# Side-chain swaps in a nanobody against a DUF4442 protein

The target was a DUF4442 domain-containing protein from Spirochaetota, and the sequence used may be a single domain of it. The binder was a 112-residue nanobody (VHH).

Target sequence: MKITDLPYNLFLGIKESENSEYILQLDDSPKYLNHLETVHASALFSLAEATSGTFLISAFSDSSLIDNVVPVVRKVDVKYKKPSKGIVLSKATFNNIDSNEIILKLDQKGRVILDIKVELFTEDGINVFESIFTWFVQKIVKEK

Starting nanobody: EVQLVESGGGLVQAGGSLRLSCVASGITIAKAHLAWYRQPPGNERDWVATIYLQVTNYADSVKGRFTVSRDNAKNTLYLQMNSLEPEDTATYYCWDRWDKIWGQGTLVTVSS

The site centred on the target's helical stretch from Thr54 to Ala59 and the loop that follows, Phe60 to Asp62, leading into Ser63. Around it lay the strand residues Ile23 and Phe94, helical Ser99, the N-terminus and the loop containing Ser17.

All structures and binding effects described here were computed, and none was measured. Residues are numbered sequentially along each chain, without an antibody numbering scheme. Each variant was built from and compared with the parent, meaning the best design up to that point.

## 1. Val55 to Gly

Swapping Val55 to Gly in CDR2 gave a far poorer predicted binder. In the parent, the valine packed against the target's Phe55, Ser58 and Phe94, while the variant had no reliable pose. Glycine probably left that aromatic patch uncovered and may also have loosened the loop.

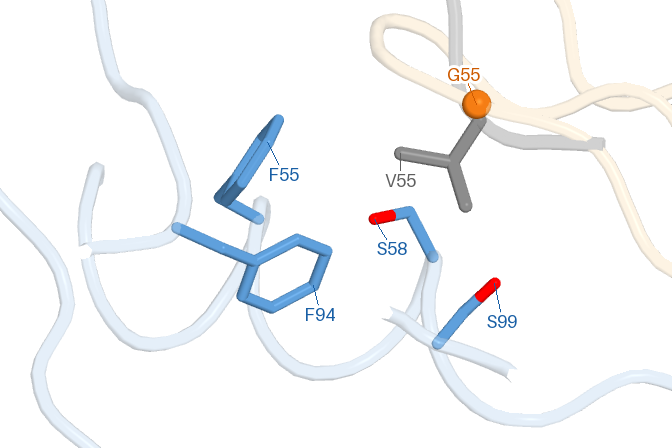
Val55 to Gly, laid onto the parent's pose near target Phe55, Ser58 and Phe94, with the old side chain gray, the new one orange and target residues blue. Each close-up shows one of several predicted models, with close polar atoms joined by dashes; the text goes by what most predictions agree on, which may be fewer bonds.

## 2. Ala30 to Val and Thr50 to Ile

Together, Ala30 to Val in CDR1 and Thr50 to Ile in CDR2 were expected to hurt badly. Ala30 had only grazed the target's Ser20, whereas Thr50 had hydrogen-bonded to the backbone of target Ser61. The variant could not be placed with confidence. Isoleucine lacks threonine's hydroxyl, which suggests a cause, but the two swaps were not separated.

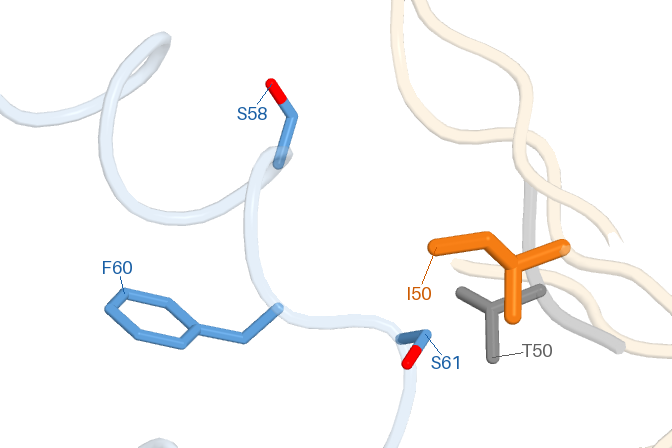
Thr50 to Ile, with target Ser58, Phe60 and Ser61.

## 3. Leu53 to Ile and Asn57 to Asp

The CDR2 pair Leu53 to Ile and Asn57 to Asp was predicted to be severely damaging. Leu53 had nestled among the target's Ile23, Thr54, Phe55 and Ser58. Asn57 had hydrogen-bonded to target Ser99 and the Ser58 backbone, and rested on Ser61.

No dependable pose remained. Isoleucine branches closer to the backbone than leucine, and aspartate trades the amide's hydrogen-bond donor for a negative charge, so either conservative-looking swap could have spoiled the fit.

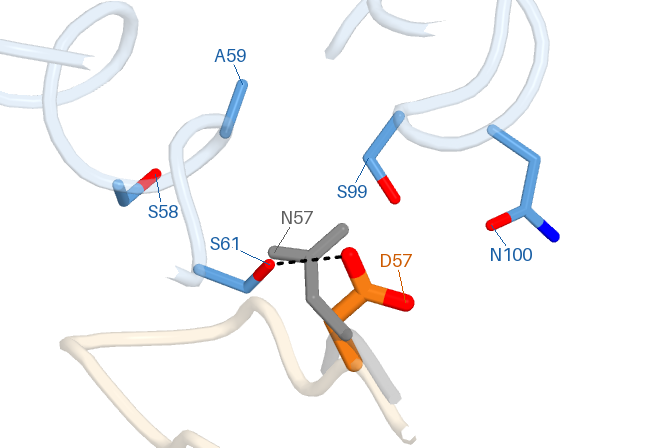
Asn57 to Asp, with target Ser58, Ser61 and Ser99.

## 4. Asn57 to Met

On its own, Asn57 to Met made a much poorer predicted binder. Methionine cannot reproduce the amide's hydrogen bonds to target Ser58 and Ser99, and the binding arrangement became uncertain. This suggested that the position needed asparagine's compact polar group.

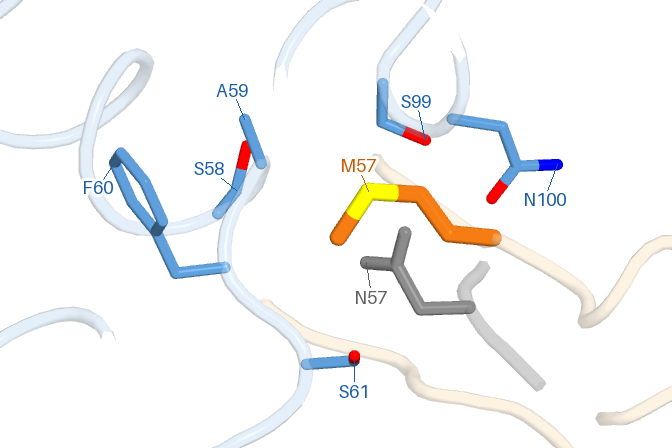
Asn57 to Met, with target Ser58, Ser61 and Ser99.

## 5. Val55 to Arg and Asn57 to Glu

Combining Val55 to Arg with Asn57 to Glu was predicted to be highly damaging, and no convincing complex emerged. Arginine put a long, charged chain where valine had met the target's Phe55 and Phe94. Glutamate was longer than asparagine and lacked its donor group. Either mismatch might have been enough.

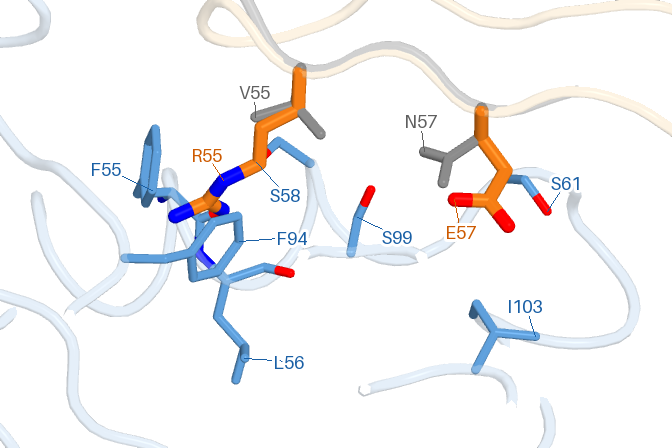
Val55 to Arg and Asn57 to Glu, laid onto the parent's pose near target Phe55, Ser58, Phe94 and Ser99.

## 6. Trp98 to Tyr

In CDR3, Trp98 to Tyr was expected to hurt. The tryptophan had lain against the target's Met1, Lys2 and Ile57, and with tyrosine the pose was in doubt. A single ring probably could not span the N-terminus and the helix as the broader indole did.

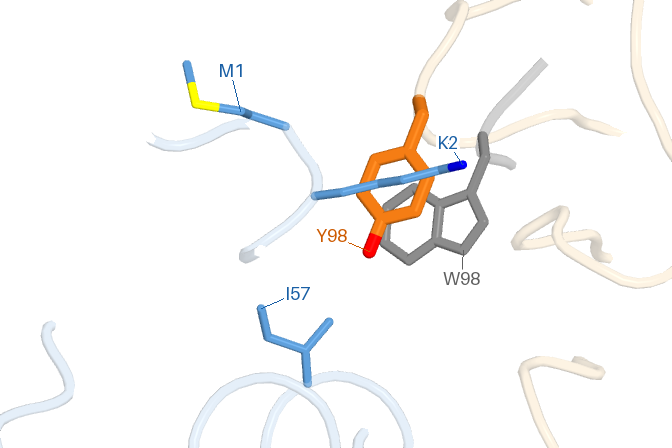
Trp98 to Tyr, with target Met1, Lys2 and Ile57.

## 7. His33 to Phe

His33 to Phe in CDR1 produced a better predicted binder. Histidine had merely brushed the target's Ile57, Phe60 and Ile66, while phenylalanine packed properly against Ile57. A nonpolar ring of similar size seemed a better match for these hydrophobic neighbours. This variant became the parent.

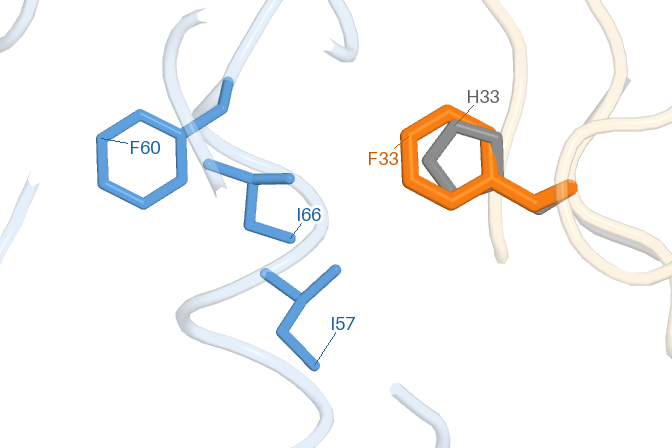
His33 to Phe, with target Ile57, Phe60 and Ile66.

## 8. Asn57 to Thr and Arg97 to Trp

Asn57 to Thr, paired with Arg97 to Trp in CDR3, was expected to hurt greatly. In the parent, Arg97 lay against the target's Ser63 and Ile66, hydrogen-bonded to the Ser63 backbone and formed a salt bridge with Asp67. The variant found no trustworthy pose.

Tryptophan removed the charge and added rigid bulk, while threonine may have been too short to link target Ser58 and Ser99. The share of each swap was unknown.

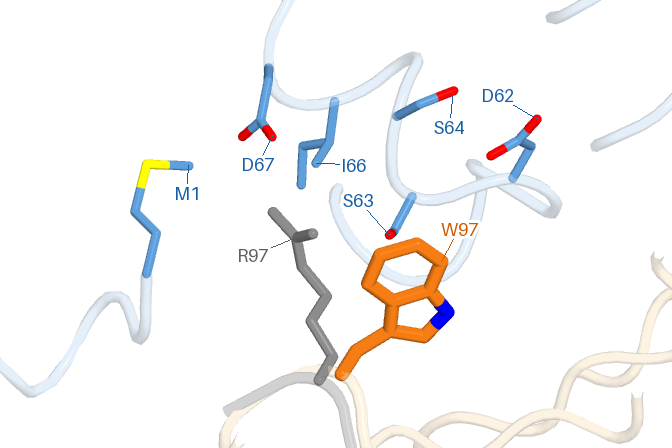
Arg97 to Trp, with target Ser63, Ile66 and Asp67.

## 9. Trp95 to His and Arg97 to Ser

The CDR3 swaps Trp95 to His and Arg97 to Ser were jointly predicted to be advantageous. Position 95 stayed marginal, shifting from a faint contact with target Ser63 to one with Asp62. Ser97 gave up arginine's salt bridge but hydrogen-bonded to target Asp62 and Ser63, including the Ser63 backbone. The binder's Phe33 also gained packing against target Ser61, Asp62 and Ser63.

The smaller side chains may have let this stretch of the target settle closer, though neither swap could be credited alone. Both were carried forward.

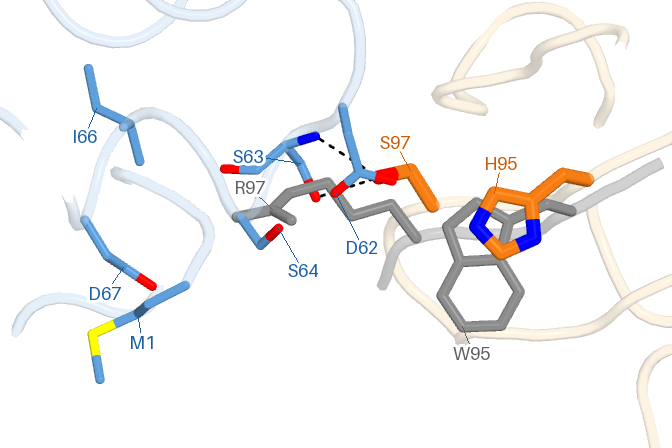
Arg97 to Ser and Trp95 to His, with target Asp62, Ser63 and Asp67.

## 10. Leu53 to Ala

A far poorer predicted binder resulted from Leu53 to Ala, and its placement was unreliable. A methyl group could hardly fill the space leucine had occupied among target Ile23, Thr54, Phe55 and Ser58. This single swap pointed to Leu53 as a hydrophobic anchor.

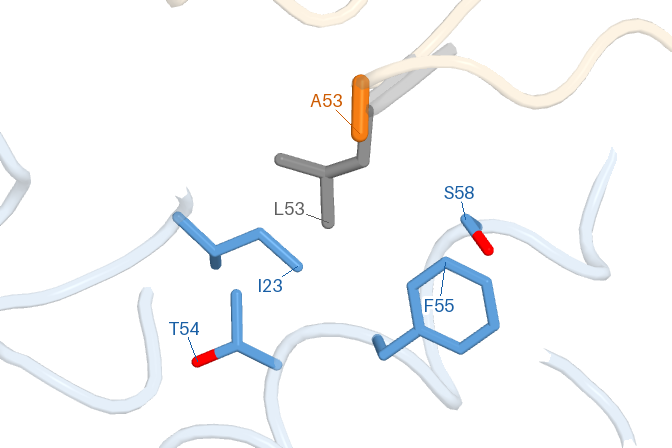
Leu53 to Ala, laid onto the parent's pose near target Ile23, Thr54, Phe55 and Ser58.

## 11. Phe33 to Glu

Phe33 to Glu was predicted to be very damaging. The ring had covered the target's Ile57 and Ser61 through Ser63, and the variant had no well-defined pose. Glutamate probably lost that packing while bringing a negative charge near target Asp62.

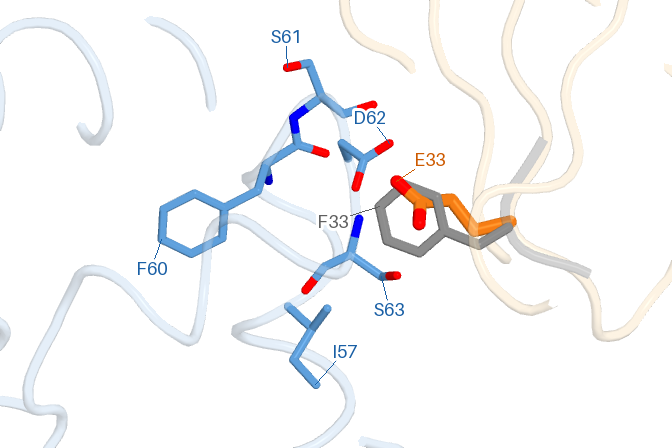
Phe33 to Glu, laid onto the parent's pose near target Ile57, Ser61, Asp62 and Ser63.

## 12. Ala35 to Gly

Ala35 to Gly, at the end of CDR1, was expected to help. Alanine had only skimmed the target's Ser61, and glycine made no persistent contact, so the contacts did not explain the gain. Removing the methyl may have given neighbouring residues room to settle. The swap joined the parent.

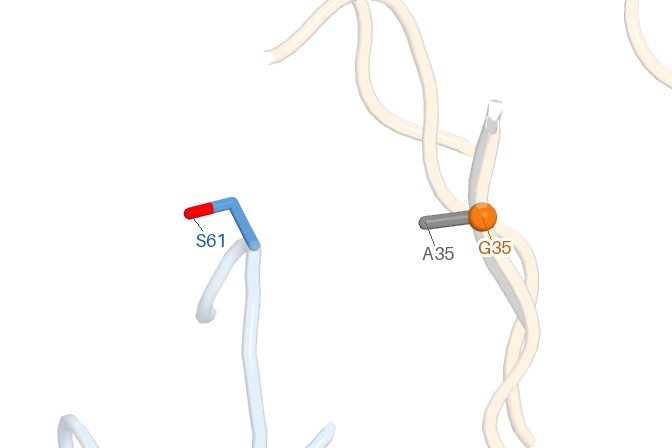
Ala35 to Gly, with target Ser61.

## 13. Lys31 to Pro and Phe33 to Trp

With Lys31 to Pro and Phe33 to Trp, both in CDR1, the nanobody was a much poorer predicted binder. Lys31 had hydrogen-bonded to the backbone of target Ser17. Proline cannot donate such a bond and constrains the loop, while tryptophan may have been too large for phenylalanine's place beside target Ile57. The pose was unresolved, as was the question of which swap mattered more.

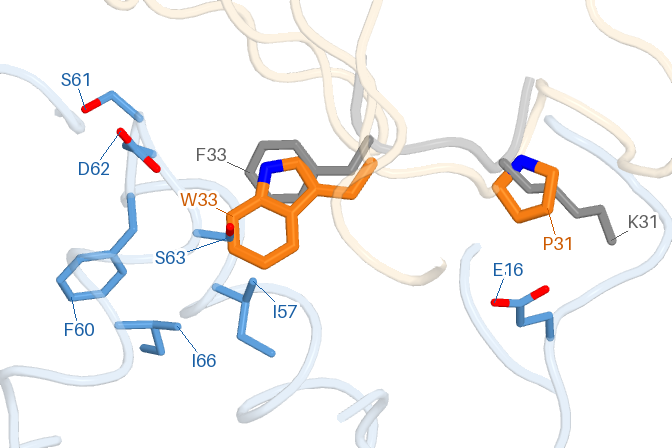
Phe33 to Trp and Lys31 to Pro, with target Glu16, Ile57 and Ser61 through Ser63.

## 14. Tyr52 to Asp

Tyr52 to Asp in CDR2 was expected to hurt severely. The tyrosine ring had rested on the target's Ile57 and Ser58, and no credible pose was found without it. A short carboxylate was probably ill suited to covering this uncharged helix face.

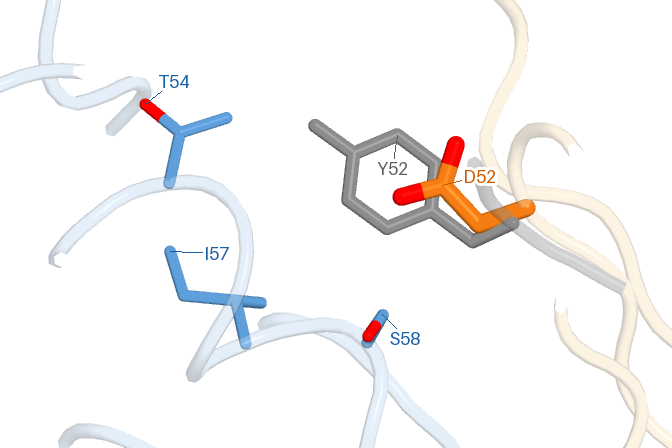
Tyr52 to Asp, laid onto the parent's pose near target Thr54, Ile57 and Ser58.

## 15. Tyr52 to Phe and Asn57 to Ile

Tyr52 to Phe together with Asn57 to Ile gave a far poorer predicted binder. Phe52 kept the packing on target Ile57 and Ser58 and added Thr54. Ile57 of the binder leaned on target Phe60 and Ser61, but asparagine's hydrogen bonds to Ser58 and Ser99 were gone. The binder's Gln54 picked up packing on target Phe55 and a hydrogen bond to the Ala92 backbone.

The new contacts did not compensate. Given the methionine result, losing Asn57 was the likelier cause, although Phe52 was not tested alone.

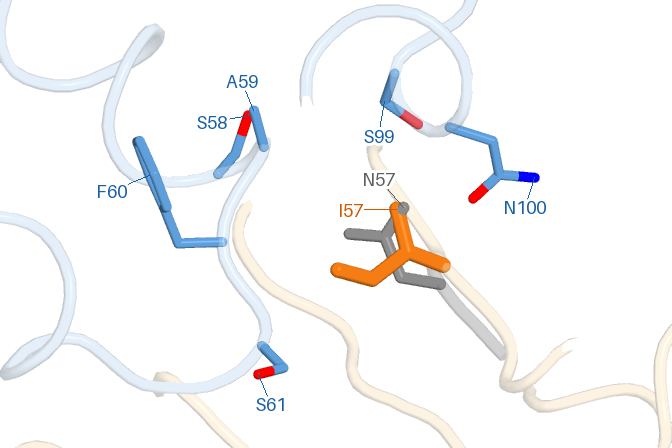
Asn57 to Ile, with target Ser58, Phe60, Ser61 and Ser99.

## 16. Thr50 to Tyr

Thr50 to Tyr was predicted to be damaging. Tyrosine hydrogen-bonded to the backbone of target Ser58 and Ala59 and packed on Ser58, Phe60 and Ser61, but threonine's bond to the Ser61 backbone disappeared. The binder's Asn57 also lost its bond to the Ser58 backbone and gained one to target Asn100. The larger ring seemed to win its contacts by disturbing a better arrangement.

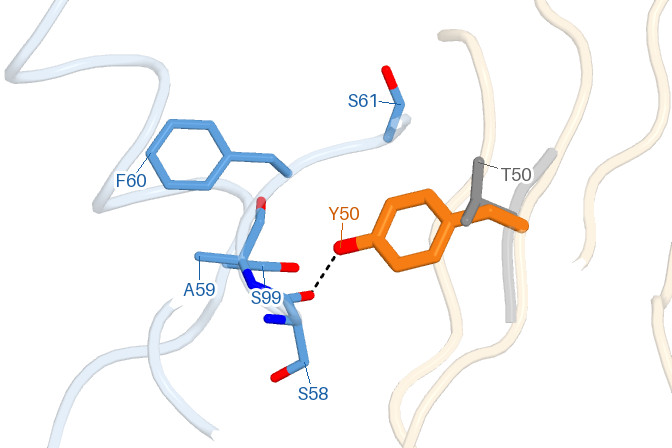
Thr50 to Tyr, with target Ser58, Ala59, Phe60 and Ser61.

## 17. Ser97 to Lys and Trp98 to Tyr

Ser97 to Lys with Trp98 to Tyr was expected to hurt substantially, and the complex could not be modelled reliably. Lysine replaced the short hydroxyl side chain that had engaged target Asp62 and Ser63. Tyrosine reduced the surface that had met target Met1, Lys2, Ile57 and Ser63. Since Trp98 to Tyr had already been unfavorable alone, lysine's own effect remained unclear.

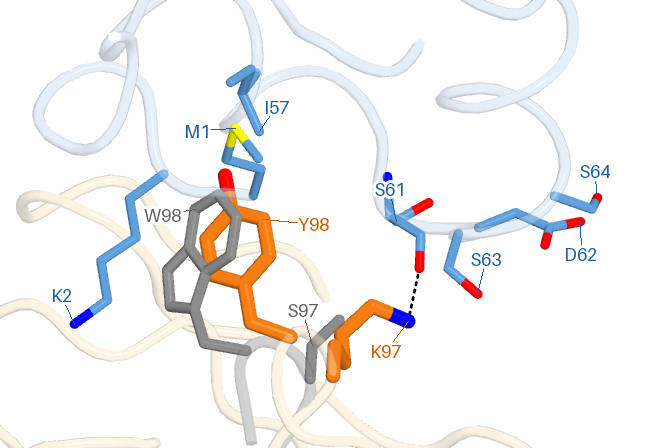
Ser97 to Lys and Trp98 to Tyr, with target Met1, Lys2, Ile57, Asp62 and Ser63.

## The final design

The best design was variant 12, carrying His33 to Phe, Ala35 to Gly, Trp95 to His and Arg97 to Ser. It was a far better predicted binder than the starting nanobody, with a confidently modelled interface.

Final sequence: EVQLVESGGGLVQAGGSLRLSCVASGITIAKAFLGWYRQPPGNERDWVATIYLQVTNYADSVKGRFTVSRDNAKNTLYLQMNSLEPEDTATYYCHDSWDKIWGQGTLVTVSS

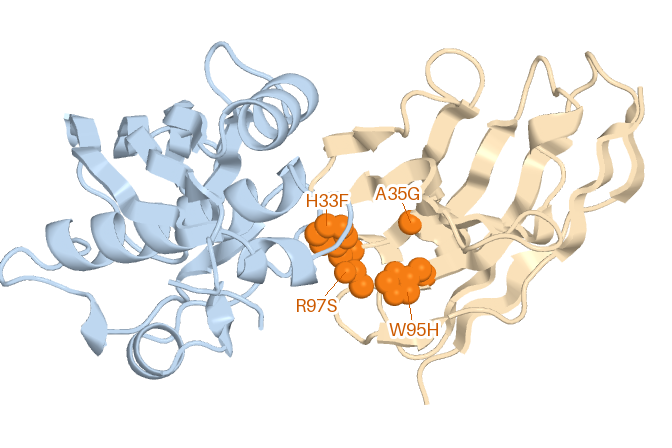
The whole final complex, with the target pale blue, the binder pale orange and side chains that differ from the start as orange spheres.

## What this target wants from a binder

The predictions favored keeping the binder's CDR2 intact. Leu53 and Val55 supplied aliphatic packing around the target's Phe55, and Tyr52 laid a ring over target Ile57 and Ser58. Thr50 offered a small hydroxyl group to the target's Ser61 backbone, and Asn57 an amide linking target Ser58 and Ser99. Every variant that replaced Asn57 was a far poorer predicted binder.

Around that core, the predictions favored a nonpolar phenylalanine at binder position 33, the broad tryptophan at 98 and glycine at 35. Ser97, which hydrogen-bonded to target Asp62 and Ser63, was favored in combination with His95. The binder's Lys31 and framework Trp47 also met the target, at Ser17 and Ser61 respectively, but their individual importance was untested.

The changes to avoid, by these predictions, were shrinking the hydrophobic anchors, replacing the rings at 33 or 52 with acidic side chains, and trading the hydrogen bonds of Thr50 or Asn57 for extra bulk.